# An antibody Fv against a Butyrivibrio cobalt transporter

The starting design is an antibody Fv that sits across a helical surface of a cobalt transporter from Butyrivibrio.

Starting design: VH: EVQLQQSGAELVKAGASVKLSCPASGLTSKKAPSHWVKQRPEQGLEWIGRIRPDDGKTKFDPKFQGKATITADTSSNTAYLQLSSLTSEDTAVYYCARDQGLYLLYWGQGTTLTVSS VL: DIQMTQSSSSFSVSLGDRVTITCKATEDIRNILAWYQQKPGSAPRLLISGASKLRTGVPSRFSGSGSGKDYTLSITSLQTEDVATYYCQQYYSFPRTFGGGTKLEIK

Target: MSEHEHHHHEHGSIDSPEKLKALLHHMYHHNEEHTEELHAIVHALEDQGSPDLAAKVSQAIDEYTKGNKLLDETLKELP

Modelled complex:
Amino acid sequence: MSEHEHHHHEHGSIDSPEKLKALLHHMYHHNEEHTEELHAIVHALEDQGSPDLAAKVSQAIDEYTKGNKLLDETLKELP
Amino acid sequence: EVQLQQSGAELVKAGASVKLSCPASGLTSKKAPSHWVKQRPEQGLEWIGRIRPDDGKTKFDPKFQGKATITADTSSNTAYLQLSSLTSEDTAVYYCARDQGLYLLYWGQGTTLTVSS
Amino acid sequence: DIQMTQSSSSFSVSLGDRVTITCKATEDIRNILAWYQQKPGSAPRLLISGASKLRTGVPSRFSGSGSGKDYTLSITSLQTEDVATYYCQQYYSFPRTFGGGTKLEIK
Repeated sequence: MSEHEHHHHEHGSIDSPEKLKALLHHMYHHNEEHTEELHAIVHALEDQGSPDLAAKVSQAIDEYTKGNKLLDETLKELP
Repeated sequence: EVQLQQSGAELVKAGASVKLSCPASGLTSKKAPSHWVKQRPEQGLEWIGRIRPDDGKTKFDPKFQGKATITADTSSNTAYLQLSSLTSEDTAVYYCARDQGLYLLYWGQGTTLTVSS
Repeated sequence: DIQMTQSSSSFSVSLGDRVTITCKATEDIRNILAWYQQKPGSAPRLLISGASKLRTGVPSRFSGSGSGKDYTLSITSLQTEDVATYYCQQYYSFPRTFGGGTKLEIK
């Protein structure tokens, strides 16, 4: 009994609705955290006198935010 | 989804101070800077300043240095604008906004401040 | 400080017209410019960022263009709900600055 998780629960396997939802939830929060940290990068680039580069990272925040919203919507639609 | 619910209208006497609040709900970022914008009756928009909630650093338009103080409470995702030594020139609507990297994406409904003699 | 000038304070226009609103910066702002719409009694609404990027939920009849110091907001097939004041804003440097606004009025 102590080994029952050993071979049937290897990472990367999505073999149940519960594991699917847990992985997607993890991915969503991971992406939200990285998107949050991009704000600090935007402001660091601005502080360094690089407004063009800051504007590029600001655009990246837009794209990540759109992707994160789709993940959130998917989570809410899962049973 | 995202809402900036600014504090209600204020009527204050000249010479006093006031503190306006801008709590955010539904916002995915807690590090997005908060900005304050002034609009006098039938006038354009004037940028006052902004605060970065992660390090507390502020920038102001020079016209508002000494007049305005901007603070933030990251635990409640709330920004504040304090205006001191009020005069009739401070009678205006005050908007808060949250940037998305740099531009002002989310706006509050505005708080009307009236300064009386 | 970078000043933003909208040369027309108001336009009187007809429904269905193409309208062009201009904005000029005192320095090259490298397309780091936003357009806002403000209807009477309401907060401003972001329409365009990066001089030309239309924001989600903004009607496709709105577009932005320009470079360097000179920028435009265009509205094709003007609608009644487009009665508003339009502000440009540079976010290239501090302090942030708005243009003086251009008010659209429909006959």

Binder residues carry a VH or VL label and are numbered sequentially along each chain; unlabelled residues are the target's. VH L102 lies against V42, A54, A55 and S58. Around it, VH P33 meets H43, VL I32 covers P51 and A55, and basic side chains pair with acids including E46, D47, D52 and D62. All structures and binding changes here are computed predictions, not measurements.

## The heavy-chain loops and their light-chain neighbours

Q: Does VH A32R/R52L reduce binding to the target?

A: No, predicted binding increases, and this becomes the current lead. VH R32 rests against H39, which alanine only grazed. VH L52 keeps the packing on H43 but gives up the salt bridge to D47. Better coverage of H39 may outweigh that loss, though neither replacement is tested alone.

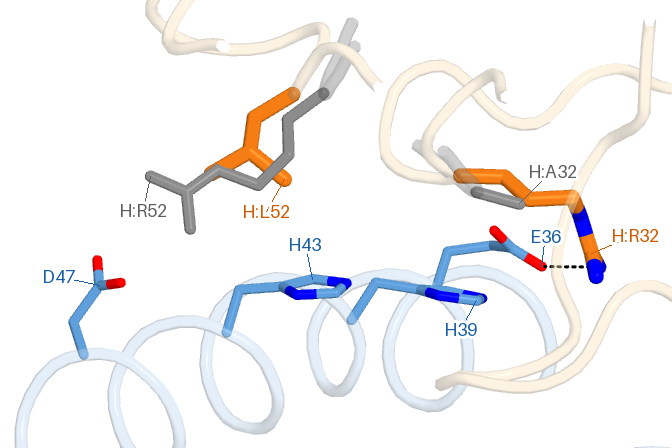
VH A32R/R52L near E36, H39, H43 and D47, with old side chains gray, new ones orange and target residues blue. Dashes in these pictures mark polar contacts in a single prediction; the text follows the consensus of the predictions, so the two can differ.

Q: Would you expect VH L102Y with VL I32F to loosen the binder's hold?

A: Yes, the predicted hold loosens greatly, and the current lead stays. The aliphatic originals both touch A55 and together span V42 to S58. Two aromatic rings may crowd this patch, but the variant cannot be placed reliably enough to tell.

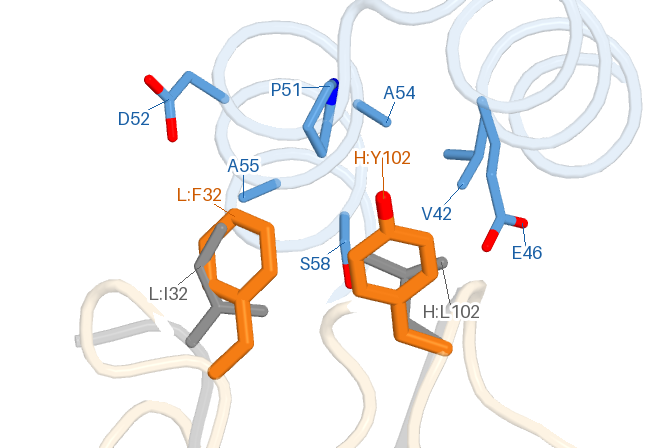
VH L102Y and VL I32F near V42, P51, A55 and S58.

Q: How would VH L52Y/Q100H change the interaction?

A: It is predicted to strengthen it, and both replacements join the current lead. VH Y52 still packs against H43, perhaps benefiting from ring-to-ring contact. VH H100 trades hydrogen bonds with S58 and T65 for packing on I61 and a hydrogen bond to D62, a plausible fit for a flat, polar ring. Nearby, VH G101 gains a backbone hydrogen bond to H39, and VH Y103 bonds to D62.

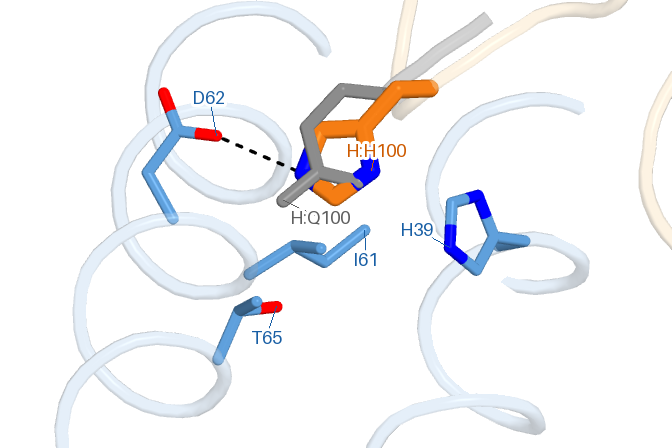
VH Q100H near I61, D62 and T65.

Q: What does VH D54E with VL I32L mean for target engagement?

A: Probably little change, so the current lead stands. Neither acid at VH 54 makes a lasting contact, and VL L32 covers P51 and A55 just as the similarly sized isoleucine does.

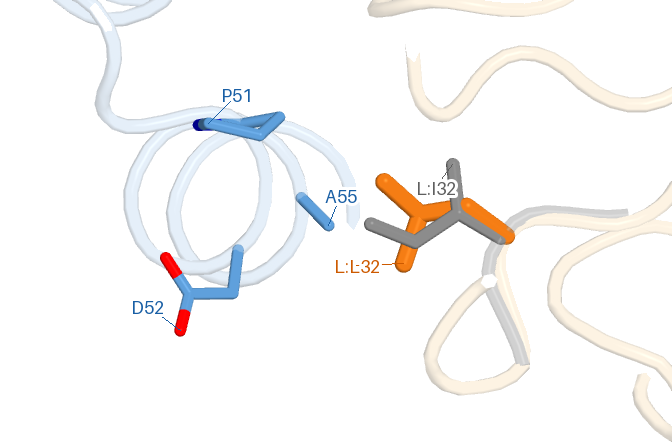
VL I32L near P51, D52 and A55.

## The patch around V42 and A55

Q: Does VH R50D/L102F reduce binding?

A: No, predicted binding holds, though the pair is not kept. VH R50 only brushes D47, so aspartate has little contact to lose. VH F102 retains V42, A54 and A55 and reaches E46 in place of S58. A new salt bridge from VH K59 to D47 may help compensate.

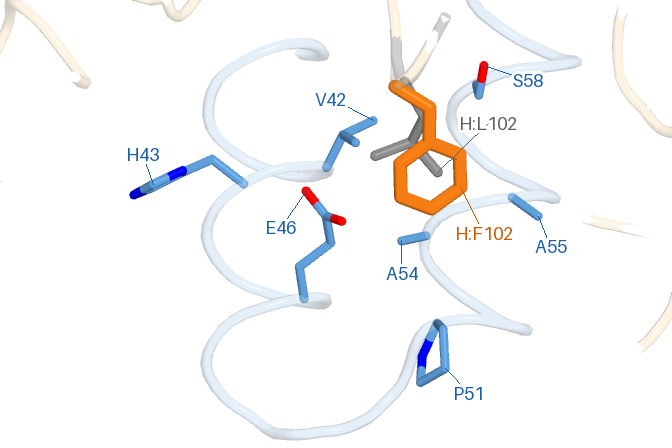
VH L102F near V42, E46, A54, A55 and S58.

Q: Would you expect VH L27Q/L102V to loosen the hold?

A: Yes, the modelled hold loosens, and the pair is dropped. VH 27 stays marginal to E36, while VH V102 keeps A54 and S58 but loses V42 and A55. Valine seems too short to span the patch.

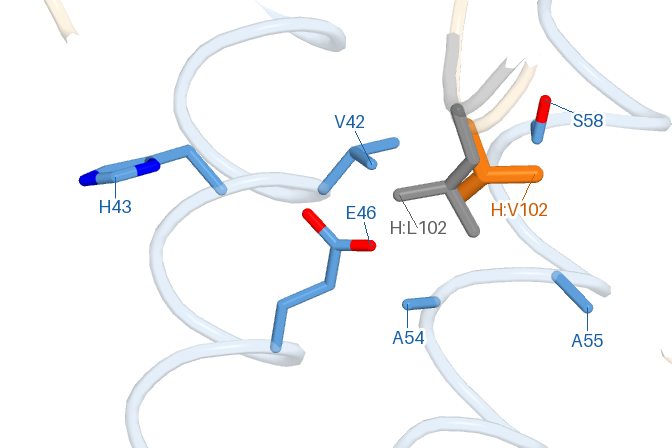
VH L102V near V42, A54, A55 and S58.

## The histidines and the surrounding rim

Q: How would VH R32T/P33G change the interaction?

A: It is predicted to weaken it, leaving the current lead in place. There, VH R32 forms a salt bridge with E36; threonine keeps only the H39 packing. VH G33 loses proline's contact with H43 and may make the loop more flexible. New backbone hydrogen bonds to E36 apparently do not compensate.

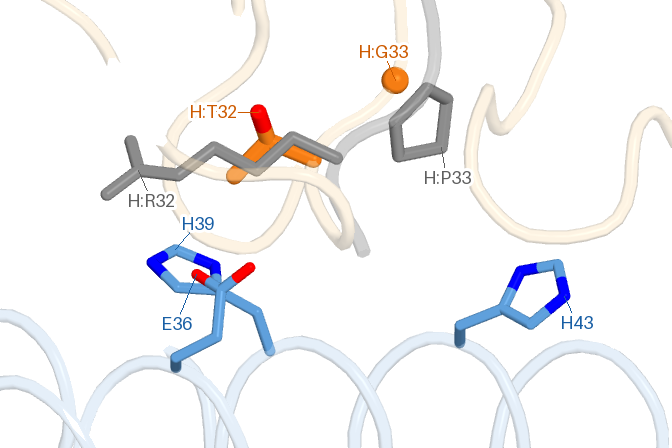
VH R32T/P33G near E36, H39 and H43.

Q: What follows for engagement from VH Y52F with VL R30Y?

A: Probably much weaker engagement, so neither is kept. VH 52 loses the hydroxyl of the ring lying against H43, and VL 30 loses the charge that pairs with D52. That salt bridge is a reasonable suspect, but no dependable structure emerges to check it.

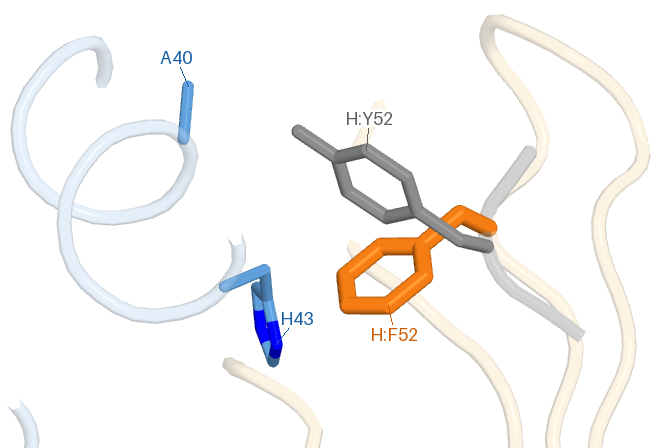
VH Y52F near A40 and H43, overlaid on the earlier design's pose.

Q: Does VH K31Y with VL R55Q reduce binding?

A: No, computed binding is about level, and the current lead remains. VH Y31 keeps H39 and A40 and adds packing on E37, while VL Q55 loses the salt bridge to D62. The effects may cancel, or both may be small.

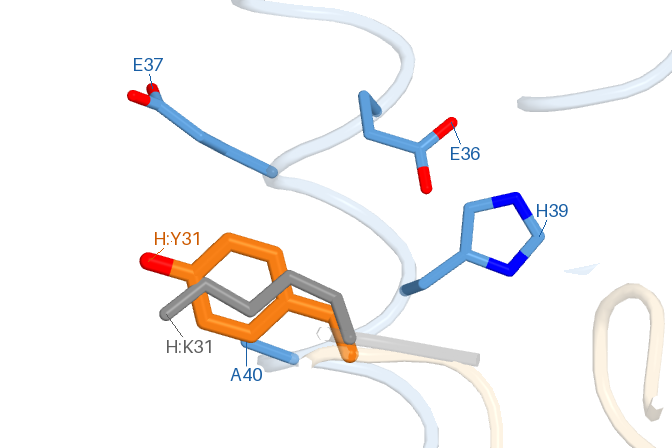
VH K31Y near E37, H39 and A40.

Q: Would you expect VH K31V/Y103K to loosen the hold?

A: Yes, it is predicted to loosen sharply, and the pair is set aside. Valine may fall short of H39 and A40, and lysine, despite its favourable charge, may not replace tyrosine's hydrogen bond to D62. With the variant's placement uncertain, both ideas remain guesses.

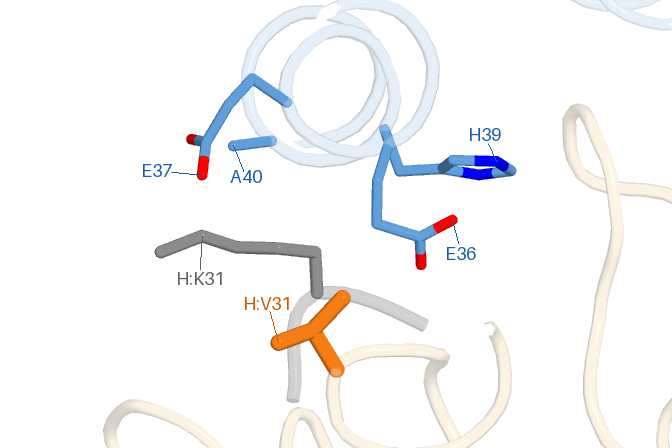
VH K31V near H39 and A40, overlaid on the earlier design's pose.

Q: How would VL I32F/F94P change the interaction?

A: It would greatly weaken the predicted interaction, so the current lead stays. VL F32 keeps A55 but exchanges P51 for Q59, and VL R30 stops packing against D52. VL P94 still meets E46, though proline could strain the loop. Both rounds with VL I32F fare badly, suggesting a poor fit for the ring without isolating it.

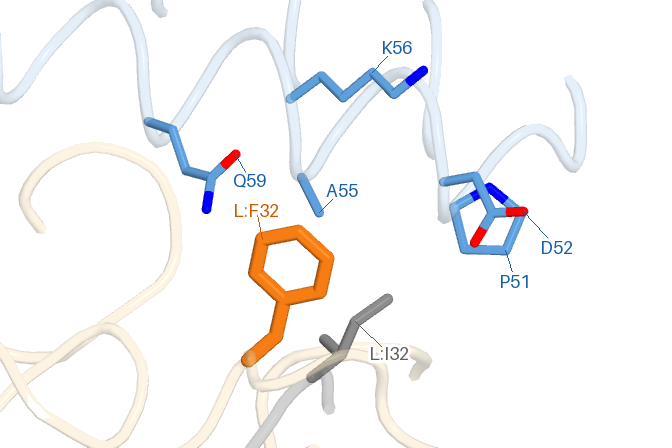
VL I32F near P51, D52, A55 and Q59.

## CDR-H3 and the residues around H39

Q: What would VH R32H/H100D do to engagement?

A: Probably weaken it greatly, and neither is carried forward. VH H32 keeps H39 but loses the E36 salt bridge. VH D100 gains a hydrogen bond to H39, yet gives up I61 and the bond to D62. Its negative charge now lies beside D62, where repulsion is likely.

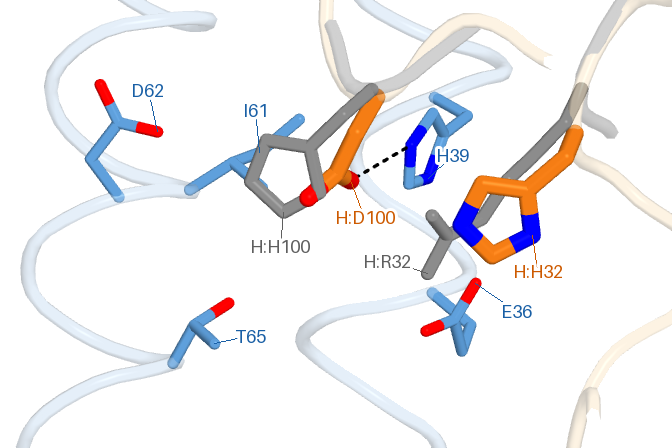
VH R32H/H100D near E36, H39, I61 and D62.

Q: Does VH R50K/D99G reduce binding?

A: No, predicted binding is much the same, and the current lead is retained. Both original residues hardly reach the target. VH K50 gains a salt bridge to E46, while VH G99 stays peripheral. Loss of the hydrogen bond from VH Y103 to D62 may offset the gain.

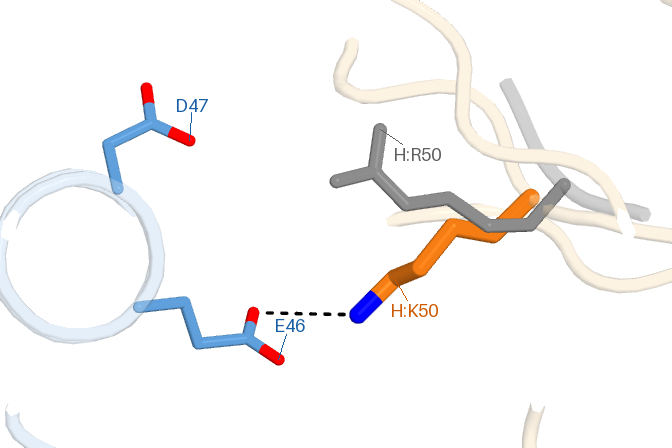
VH R50K near E46 and D47.

Q: Would you expect VH R32Y/D99S to loosen the hold?

A: Yes, it loosens in the prediction, and the pair is dropped. VH Y32 lies against H39 but cannot form a salt bridge with E36, and VH S99 makes scant contact. VH G101 also loses its backbone bond to H39. Packing alone at VH 32 again seems insufficient.

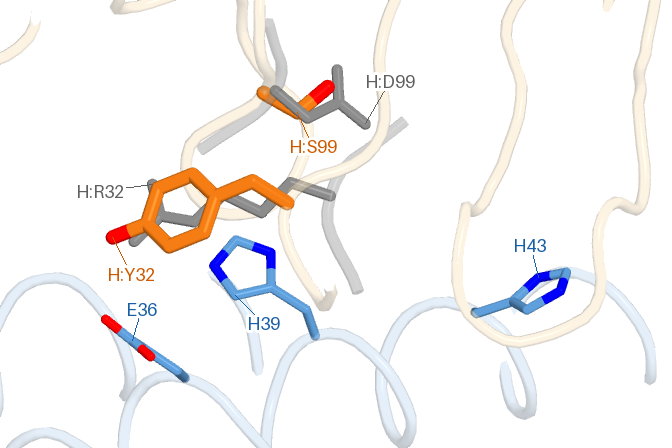
VH R32Y/D99S near E36, H39 and H43.

Q: How would VH G101P/L102R change the interaction?

A: It is expected to weaken it severely, so the current lead stands. VH P101 touches H39 and V42 but loses the backbone hydrogen bond to H39, consistent with proline's missing amide hydrogen. VH R102 pairs with E46 but leaves V42, and its charge may be costly on this largely nonpolar patch.

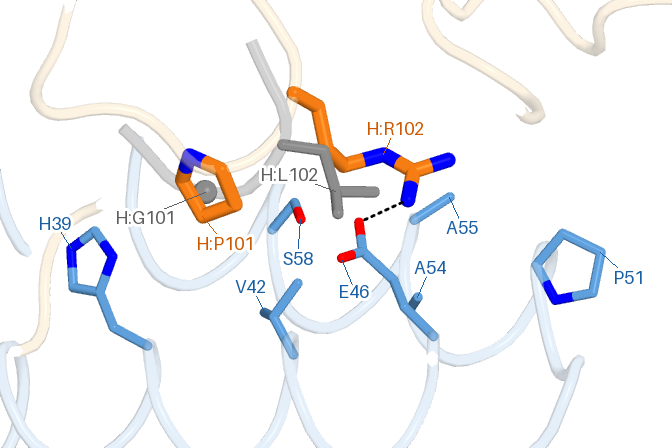
VH G101P/L102R near H39, V42, E46 and A55.

Q: What is the consequence of VH G101Q with VL S49H for engagement?

A: Probably far weaker engagement, and neither is adopted. VH G101 bonds to H39 through its backbone, while the framework residue VL S49 just skims D62. Larger side chains may not fit, but there is no trustworthy pose to show why.

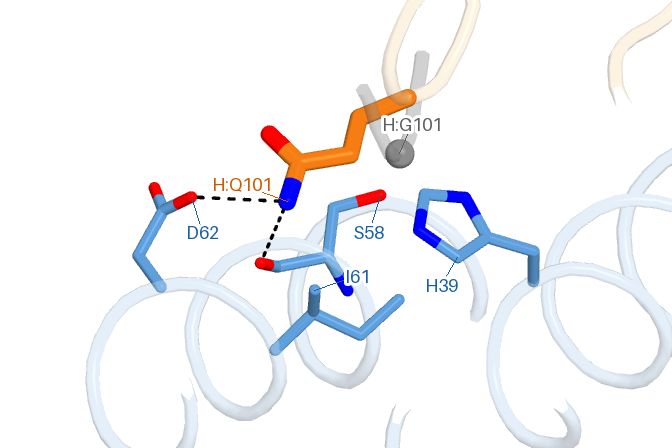
VH G101Q near H39, S58, I61 and D62.

Q: Does VH R32Y/L102F reduce binding?

A: Yes, predicted binding falls steeply, and the current lead stays. VH Y32 loses the E36 salt bridge, VH F102 reaches E46 but leaves A55 and S58, and VH H100 loses its bond to D62. Phenylalanine is tolerated alongside VH R50D, so its effect may depend on its partners.

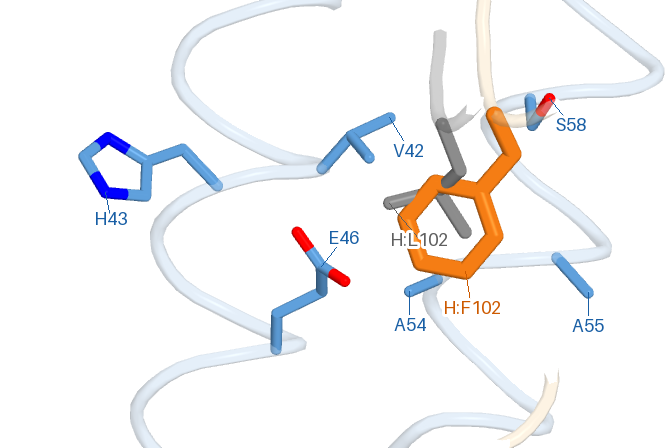
VH L102F near V42, E46, A54, A55 and S58.

## The whole interface

The best design carries VH A32R/R52Y/Q100H, from the first and third rounds. It is predicted to bind better than the start, with moderate confidence in its interface.

Final design: VH: EVQLQQSGAELVKAGASVKLSCPASGLTSKKRPSHWVKQRPEQGLEWIGRIYPDDGKTKFDPKFQGKATITADTSSNTAYLQLSSLTSEDTAVYYCARDHGLYLLYWGQGTTLTVSS VL: DIQMTQSSSSFSVSLGDRVTITCKATEDIRNILAWYQQKPGSAPRLLISGASKLRTGVPSRFSGSGSGKDYTLSITSLQTEDVATYYCQQYYSFPRTFGGGTKLEIK

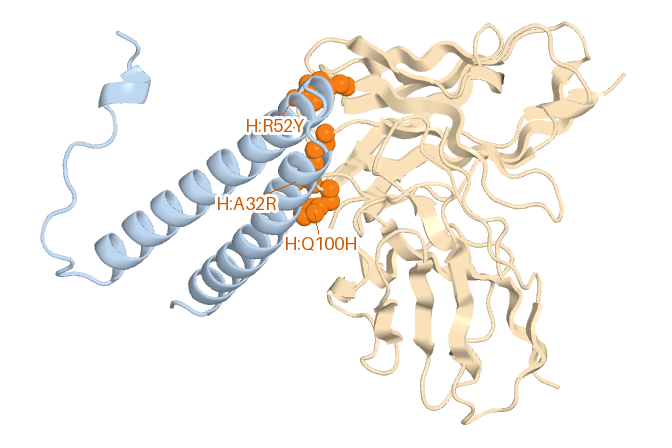
The final complex, with the target pale blue, the binder pale orange and side chains that differ from the start as orange spheres.

Because replacements come in pairs, preferences at single positions are inferences. The predictions favor medium-sized aliphatic side chains on the nonpolar patch: leucine at VH 102, and isoleucine or leucine at VL 32. Around the target's histidines, they favor VH R32, which reaches both H39 and E36, VH G101 bonding to H39, and VH P33 and VH Y52 against H43. The acidic rim suits hydrogen-bonding rings, with VH H100 and VH Y103 at D62, and positive partners, with VL R30 at D52 and VL R96, never varied, at E46.

The predictions disfavor designs that put an acid beside D62, remove arginine from VH 32 or VL 30, enlarge VH 101, shorten or charge VH 102, or place phenylalanine at VL 32.